Biochemist: The target is bacterial 7,8-dihydroneopterin aldolase, an enzyme of folate synthesis, and the design is a 64-residue minibinder.

Target sequence: MGDNASSDTILIEGITFHAYHGASDEEQAVGHRYSVDVVLEYDIRAAAQSDDLSQTINYSAVAKRVLAVGTENRFRLIETLAEHIAADILQSFPVSAVEVTVRKLLPPMKVPAQAAGVRIRRERQKG

Starting binder: NNEKVDEEKLARAVLEIRRIFKQTDGEFRALVKRIEAMSEAKRVKLLKYLEKQLKIDRKILYGE

Predicted complex (target, then binder):
């Protein structure tokens, strides 16, 4: 039986913003810089064949929505932020799955680290 | 009994945060406004938090 599945992905890396997520009042008051990577699972063959923008995913629109979710919410956990980003992307764009990596830069922890983060993958639900 | 915040240390810590986190003017002014609305007890806690965070951040950024 033929397999029409595609392994193509679209990458937007290093979407950077200042936001106020955190578990303590002090952390939420000060905020942190965040960096988000998004990997969209989407078959790009039709767009590539036609050279037609309407047949692919608008990277700028994706980045803008990530920025909105990241800056317009205040969550205690970056796990929650990642889930909201993934859900918003799946609701807004016709991708089959999304991988979201959220990094809190210069995290407030005893051990020096450049970032602490989570990476999740969520698939579009079939009705 | 009453611990009062060292205002000069707090001001310097907030300015260092602005620099390290590359805050926009709007983000910086929002932080200042939140601090102005805080009780003295909250400002003392905030300064302690900032001093710990900045110590670690300097190690990451400058090897201090």

Where do they meet?

Structural biologist: The site spans a target helix bearing Glu26, Ala29 and Val30, strands bearing His18, His32 and Arg33, and loops including Tyr20 and the stretch from Leu106 to Gln114. All structures and outcomes here are computed predictions, untested by experiment.

Biochemist: What do p.Phe21Ile and p.Leu31Ile do to the binder?

Structural biologist: The mutant underperforms the start in silico and cannot be placed reliably. Binder Phe21, in helix 1, lies against target His18, Gly31, His32 and Leu106, while binder Leu31 only grazes the site. Branched isoleucine may replace the flat ring poorly, but either edit could be responsible.

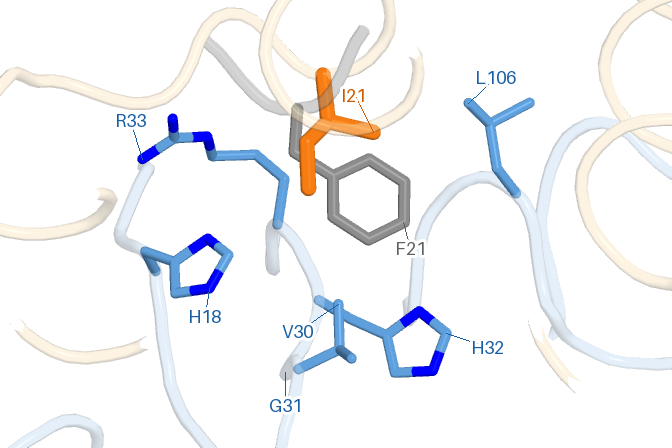
Binder p.Phe21Ile, old side chain gray and new orange, with target residues including His18, His32 and Leu106 in blue. The close-ups each come from a single predicted structure, whose polar contacts are dashed; a bond that most other predictions lack is treated as absent in the text.

Biochemist: And p.Arg29Lys with p.Ile60Gln?

Structural biologist: They are predicted to destabilize the complex, leaving its arrangement uncertain. Binder Arg29 has no consistent partner, whereas Ile60, in helix 3, nestles against target Leu106, Pro112, Ala113 and Gln114. A polar amide may weaken that packing, though the edits are not separated.

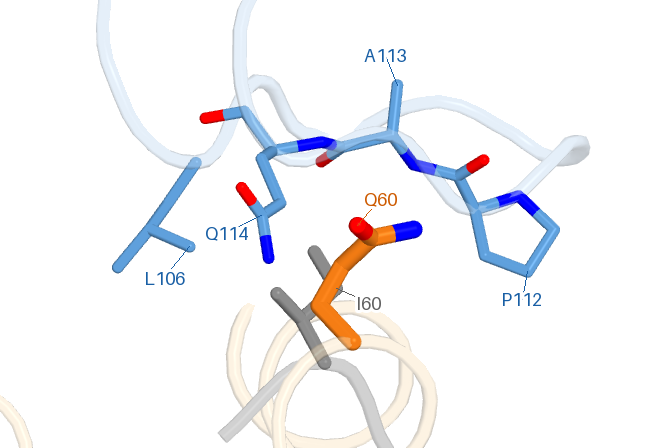
Binder p.Ile60Gln beside target Leu106, Pro112, Ala113 and Gln114.

Biochemist: What about p.Leu46Lys alone?

Structural biologist: It underperforms in silico. Binder Leu46, in helix 3, rests on target Glu26, and with lysine no dependable placement emerges. Despite the nearby acid, this position seems to suit a moderately sized hydrophobic residue better than a positive charge.

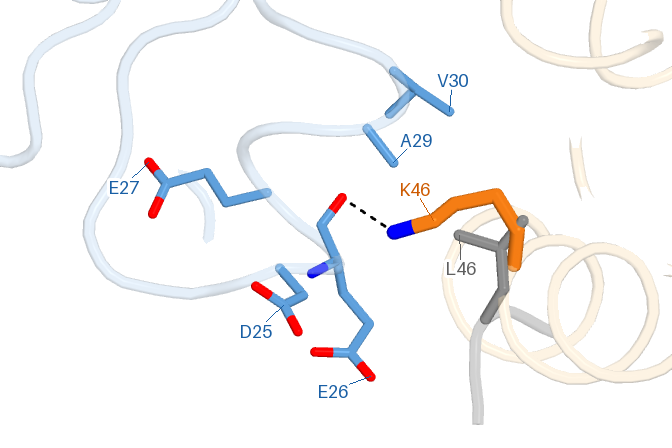
Binder p.Leu46Lys near target Glu26, Ala29 and Val30.

Biochemist: How do p.Asp57Tyr and p.Ile60Gln fare together?

Structural biologist: They match the start in silico and are not kept. In binder helix 3, Tyr57 retains aspartate's contact with target Leu106 and adds hydrogen bonds to that residue's backbone and to target His32. Binder Gln60 leaves target Leu106 and Gln114 but bonds to the Ala113 backbone. Gains may offset losses.

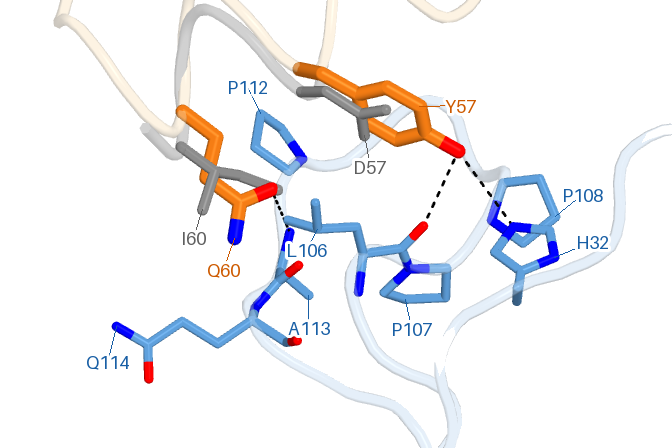
Binder p.Ile60Gln and p.Asp57Tyr with target His32, Leu106, Pro112 and Ala113.

Biochemist: Suppose we combine p.Phe21Leu and p.Asp57Trp?

Structural biologist: Predicted stability is essentially unchanged. Binder Leu21 keeps the backbone hydrogen bond to target Arg33 but loses the ring's packing. Binder Trp57 still touches target Leu106 and now bonds to its backbone, perhaps compensating.

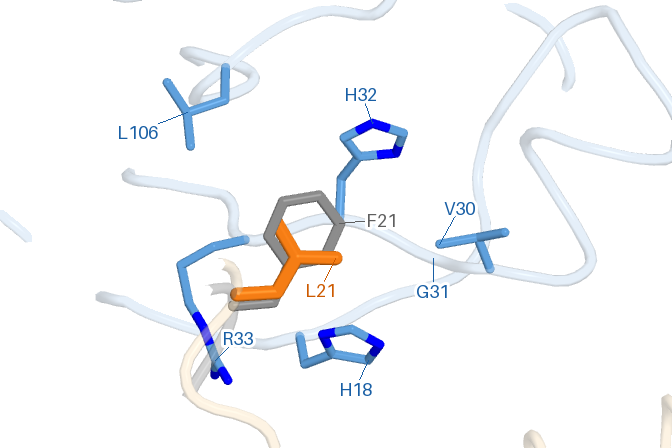
Binder p.Phe21Leu among target His18, His32, Arg33 and Leu106.

Biochemist: What of p.Lys22Gly with p.Asp57Tyr?

Structural biologist: The mutant ties with the start in silico. In the binder's loop, Lys22 only brushes target Arg33, whereas Gly22 makes a backbone hydrogen bond to it. Binder Tyr57 again bonds to target His32 and Leu106, but binder Arg34 lets go of target Ala29. New hydrogen bonds need not bring a net gain.

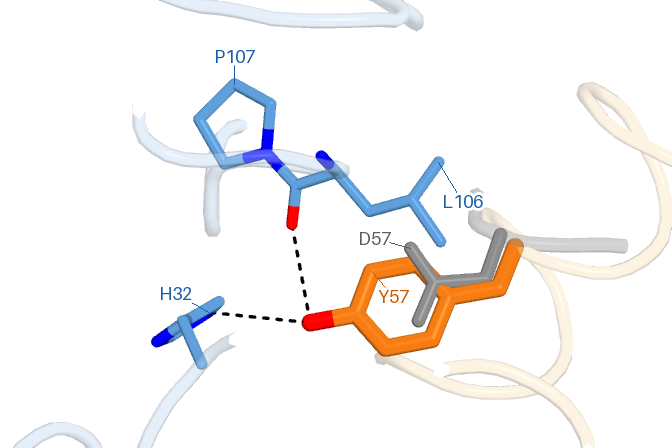
Binder p.Asp57Tyr beside target His32, Leu106 and Pro107.

Biochemist: What does p.Leu61Phe do?

Structural biologist: It is neutral in silico. Binder Leu61, late in helix 3, skims target Leu106, and phenylalanine finds no lasting contact. Binder Gln53 picks up target Pro107 and Pro108 without evident benefit.

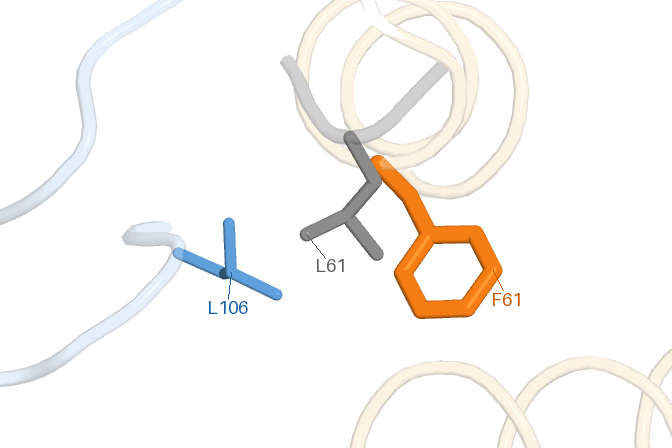
Binder p.Leu61Phe with target Leu106.

Biochemist: And p.Leu61Ile?

Structural biologist: Again the prediction hardly moves, so the start remains the running best. Binder Ile61 also loses the faint contact with target Leu106, while binder Glu27 gains a salt bridge to target Arg33. Position 61 appears peripheral.

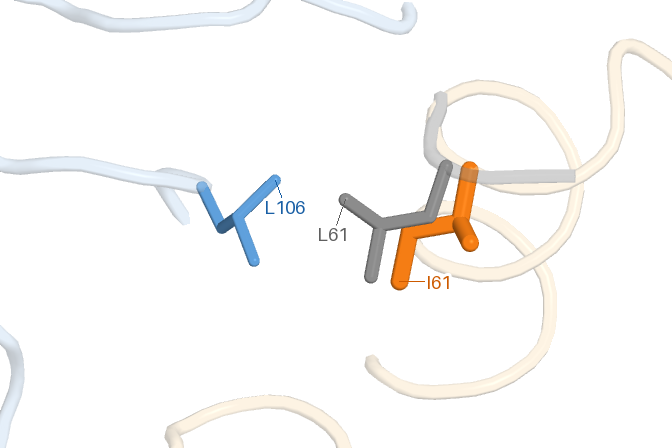
Binder p.Leu61Ile with target Leu106.

Biochemist: How about p.Gln23Met with p.Tyr49Arg?

Structural biologist: This pair is predicted to stabilize the complex and becomes the running best. Binder Met23, in the loop, lies on target His18 as glutamine does, and its less polar chain may suit the ring better. In helix 3, binder Arg49 keeps target Glu26 but gives up tyrosine's contacts with target Glu27, Val30 and Pro108. Positive charge could suit that acidic patch, although no salt bridge appears for it. Neither edit can take sole credit.

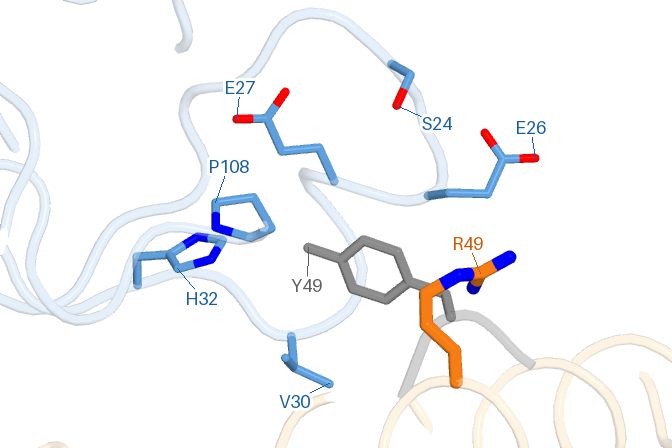
Binder p.Tyr49Arg near target Glu26, Glu27, Val30 and Pro108.

Biochemist: From there, what do p.Phe21His and p.Ala41Lys give?

Structural biologist: A mutant that underperforms in silico. Binder His21 keeps target His18 and the backbone bond to Arg33, but no longer packs against His32, Arg33 or Leu106. Binder position 41 engages nothing steadily either way, so lost packing is a plausible, unproven cause.

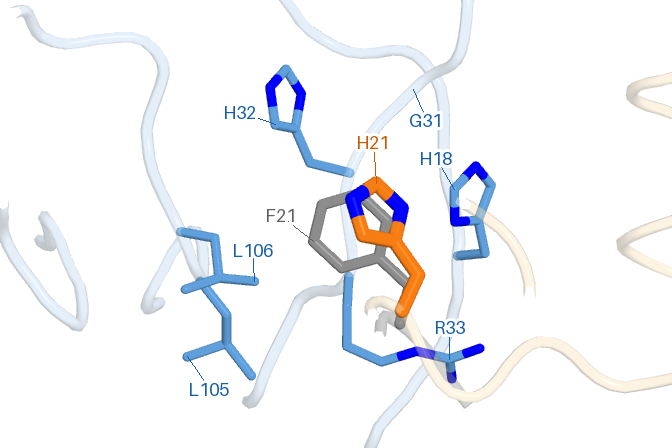
Binder p.Phe21His among target His18, His32, Arg33 and Leu106.

Biochemist: And p.Phe21His with p.Leu31Tyr?

Structural biologist: That outperforms the running best in silico, and both edits carry forward. In helix 2, binder Leu31 touches only target Val30; tyrosine also reaches target His18 and Tyr20 and hydrogen-bonds to the Val30 backbone. Binder His21 packs only against target His32, keeping its backbone bond to Arg33. Since the previous mutant shares His21, tyrosine's ring and hydroxyl are an attractive explanation, but that edit is not tested alone.

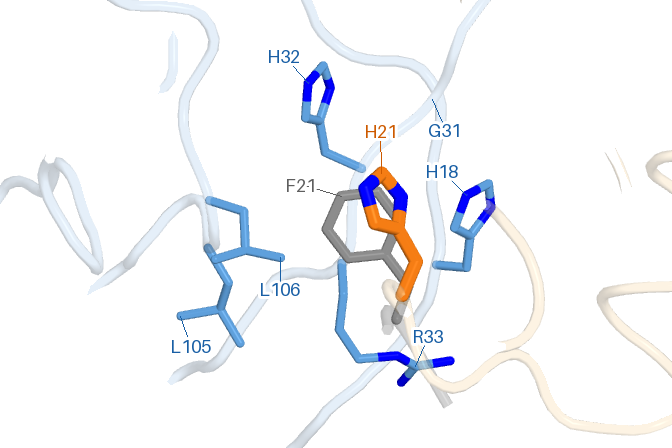
Binder p.Phe21His with target His18, Gly31, His32 and Arg33.

Biochemist: What happens with p.Tyr31Thr and p.Leu50Phe?

Structural biologist: They are predicted to destabilize the complex severely, and no trustworthy arrangement remains. Threonine is probably too short to span target His18, Tyr20 and Val30 as binder Tyr31 does. Binder Leu50, in helix 3, just reaches target Val30, where phenylalanine might also cause crowding.

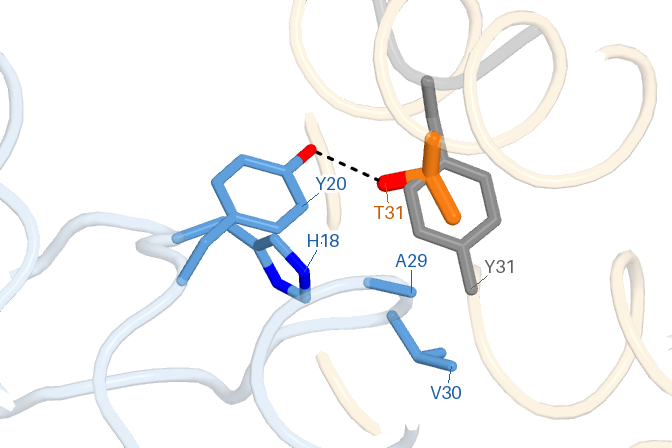
Binder p.Tyr31Thr beside target His18, Tyr20, Ala29 and Val30.

Biochemist: And with p.Arg34Phe and p.Arg49His?

Structural biologist: In silico, the mutant underperforms by a wide margin. Binder Arg34, in helix 2, leans on target Tyr20 and hydrogen-bonds to the Ala29 backbone; phenylalanine has no side-chain donor and scarcely reaches either. Binder His49 keeps target Glu26 but loses Val30, and binder Tyr31 slips off target His18. These losses may add up.

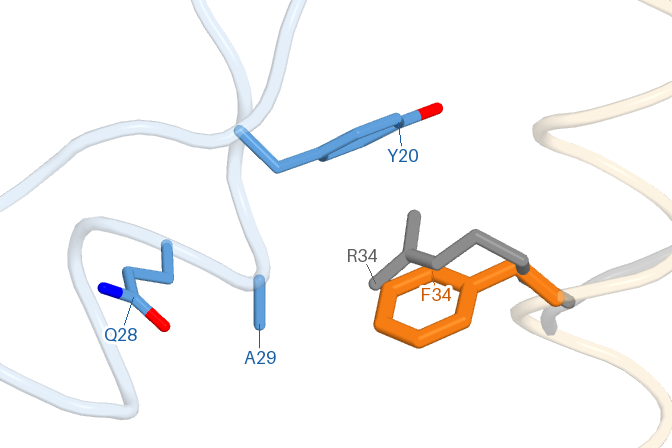
Binder p.Arg34Phe near target Tyr20, Gln28 and Ala29.

Biochemist: What about p.His21Trp plus p.Leu46Trp?

Structural biologist: The pair is predicted to destabilize the complex greatly, leaving the binder without a convincing position. Binder His21 fits against target His32, and binder Leu46 against target Ala29 and Val30. Either spot may lack room for tryptophan.

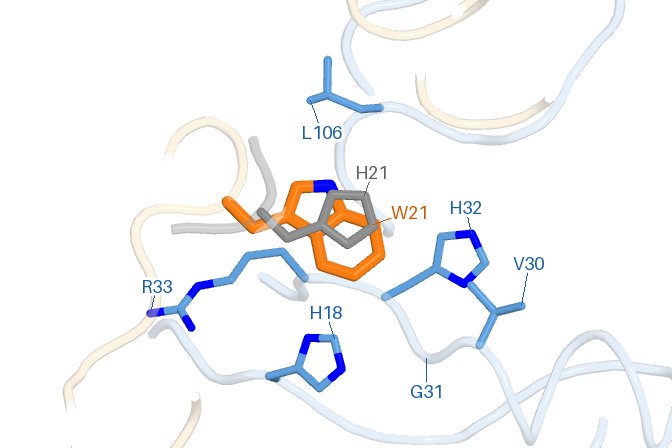
Binder p.His21Trp among target His18, His32, Arg33 and Leu106.

Biochemist: How do p.Lys22Glu and p.Met23Gln compare?

Structural biologist: They underperform the running best in silico. Binder Glu22 preserves the backbone bond to target Arg33, and binder Gln23 stays on target His18, even adding a hydrogen bond. However, binder His21 loses target His32. This fits a preference for methionine at 23 without establishing it.

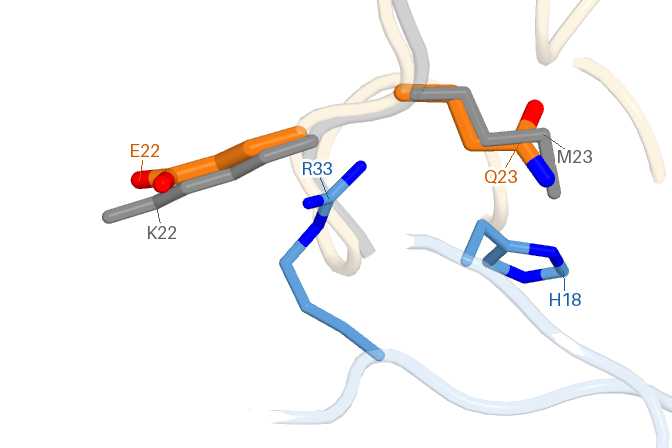
Binder p.Met23Gln and p.Lys22Glu with target His18 and Arg33.

Biochemist: What does p.Arg49Asn do alone?

Structural biologist: It is predicted to stabilize the complex, giving a new running best. Binder Asn49 stays against target Glu26 and drops arginine's contact with Val30. The gain belongs to this edit, though the contacts do not explain it. Positive charge is apparently unnecessary here.

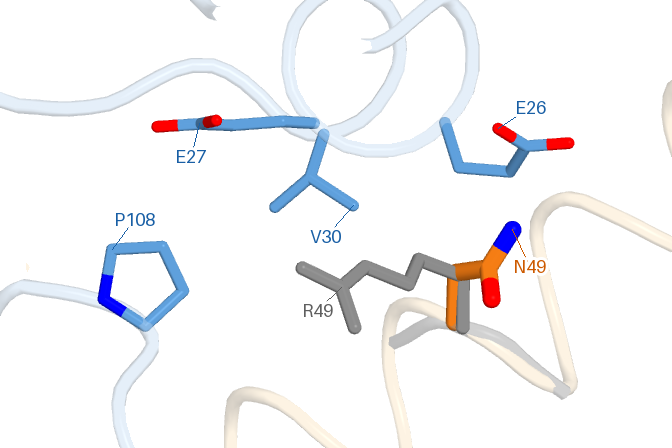
Binder p.Arg49Asn near target Glu26, Glu27, Val30 and Pro108.

Biochemist: And p.Ile20Phe with p.Leu61Met?

Structural biologist: The mutant comes out level in silico and is not adopted. Binder Phe20, in helix 1, settles against target Leu106, which isoleucine hardly reaches, and binder Met61 preserves leucine's contact there. Binder Arg34 loses its bond to the target Ala29 backbone, possibly cancelling any benefit.

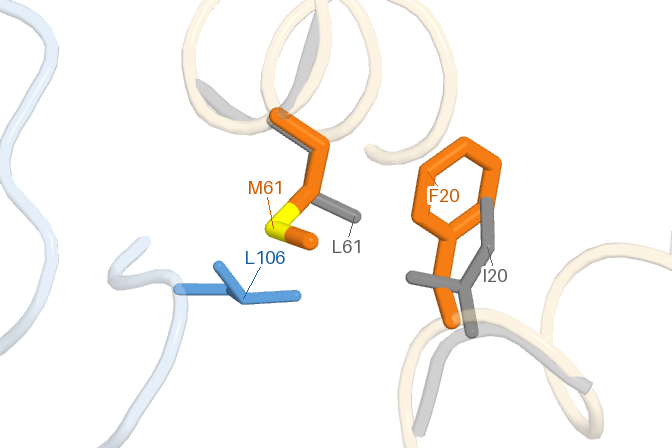
Binder p.Leu61Met and p.Ile20Phe with target Leu106.

Biochemist: What follows from p.Glu27Arg and p.Ile60Tyr?

Structural biologist: The mutant underperforms heavily in silico, with no reliable placement. Binder Glu27, in helix 2, touches target His18, bonds to its backbone and forms a salt bridge with target Arg33, which arginine would probably repel. Tyrosine may also be too bulky for binder Ile60's seat by target Leu106 and Pro112. Their shares cannot be separated.

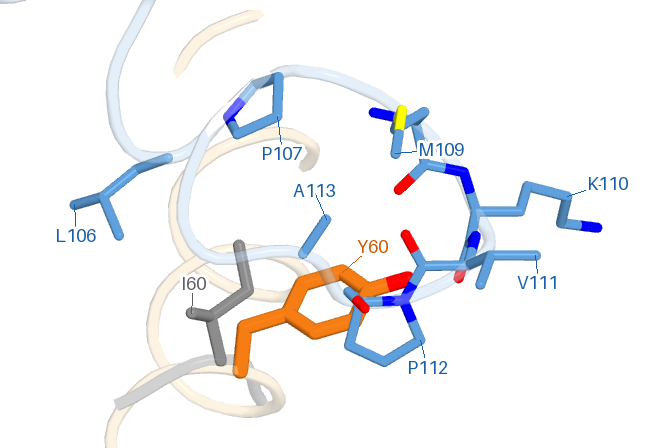
Binder p.Ile60Tyr laid onto the earlier design's pose, near target Leu106, Pro112 and Ala113.

Biochemist: Which design is best overall?

Structural biologist: The one carrying p.Phe21His, p.Gln23Met, p.Leu31Tyr and p.Tyr49Asn. It far outperforms the start in silico, and its interface is modelled with confidence.

Final binder: NNEKVDEEKLARAVLEIRRIHKMTDGEFRAYVKRIEAMSEAKRVKLLKNLEKQLKIDRKILYGE

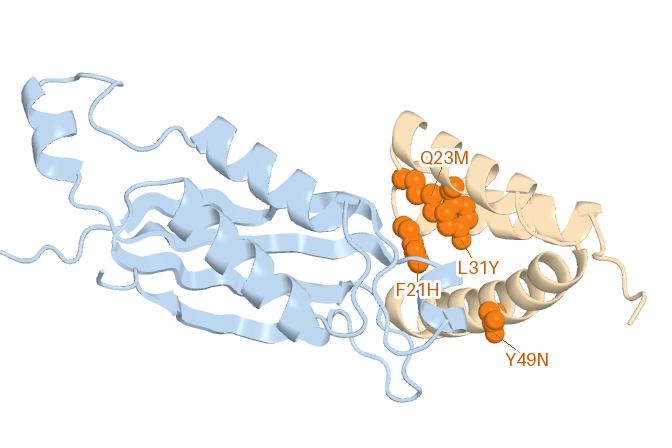
The whole final complex, target pale blue and binder pale orange, with side chains that differ from the start as orange spheres.

Biochemist: So what does this target want from a binder?

Structural biologist: The predictions favor packing combined with hydrogen bonds to the target's backbone: binder Tyr31 to target Val30, binder Arg34 to target Ala29, and binder Glu27 to target His18, with that acid also pairing with target Arg33. The backbone of binder residues 21 and 22 holds Arg33 too, while binder His21 and Met23 cover target His32 and His18 respectively.

Along binder helix 3, they favor medium-sized hydrophobic residues, Leu46 on the target's helix and Ile60 on its loop, plus a small neutral amide at 49. The edits tried at 57 and 61 bring no net predicted gain.

They disfavor lysine at binder position 46. With less certainty, because those edits come in pairs, they also argue against reversing the charge at 27, shortening 31, removing the donor at 34, or introducing tryptophan at 21 or 46 or tyrosine at 60.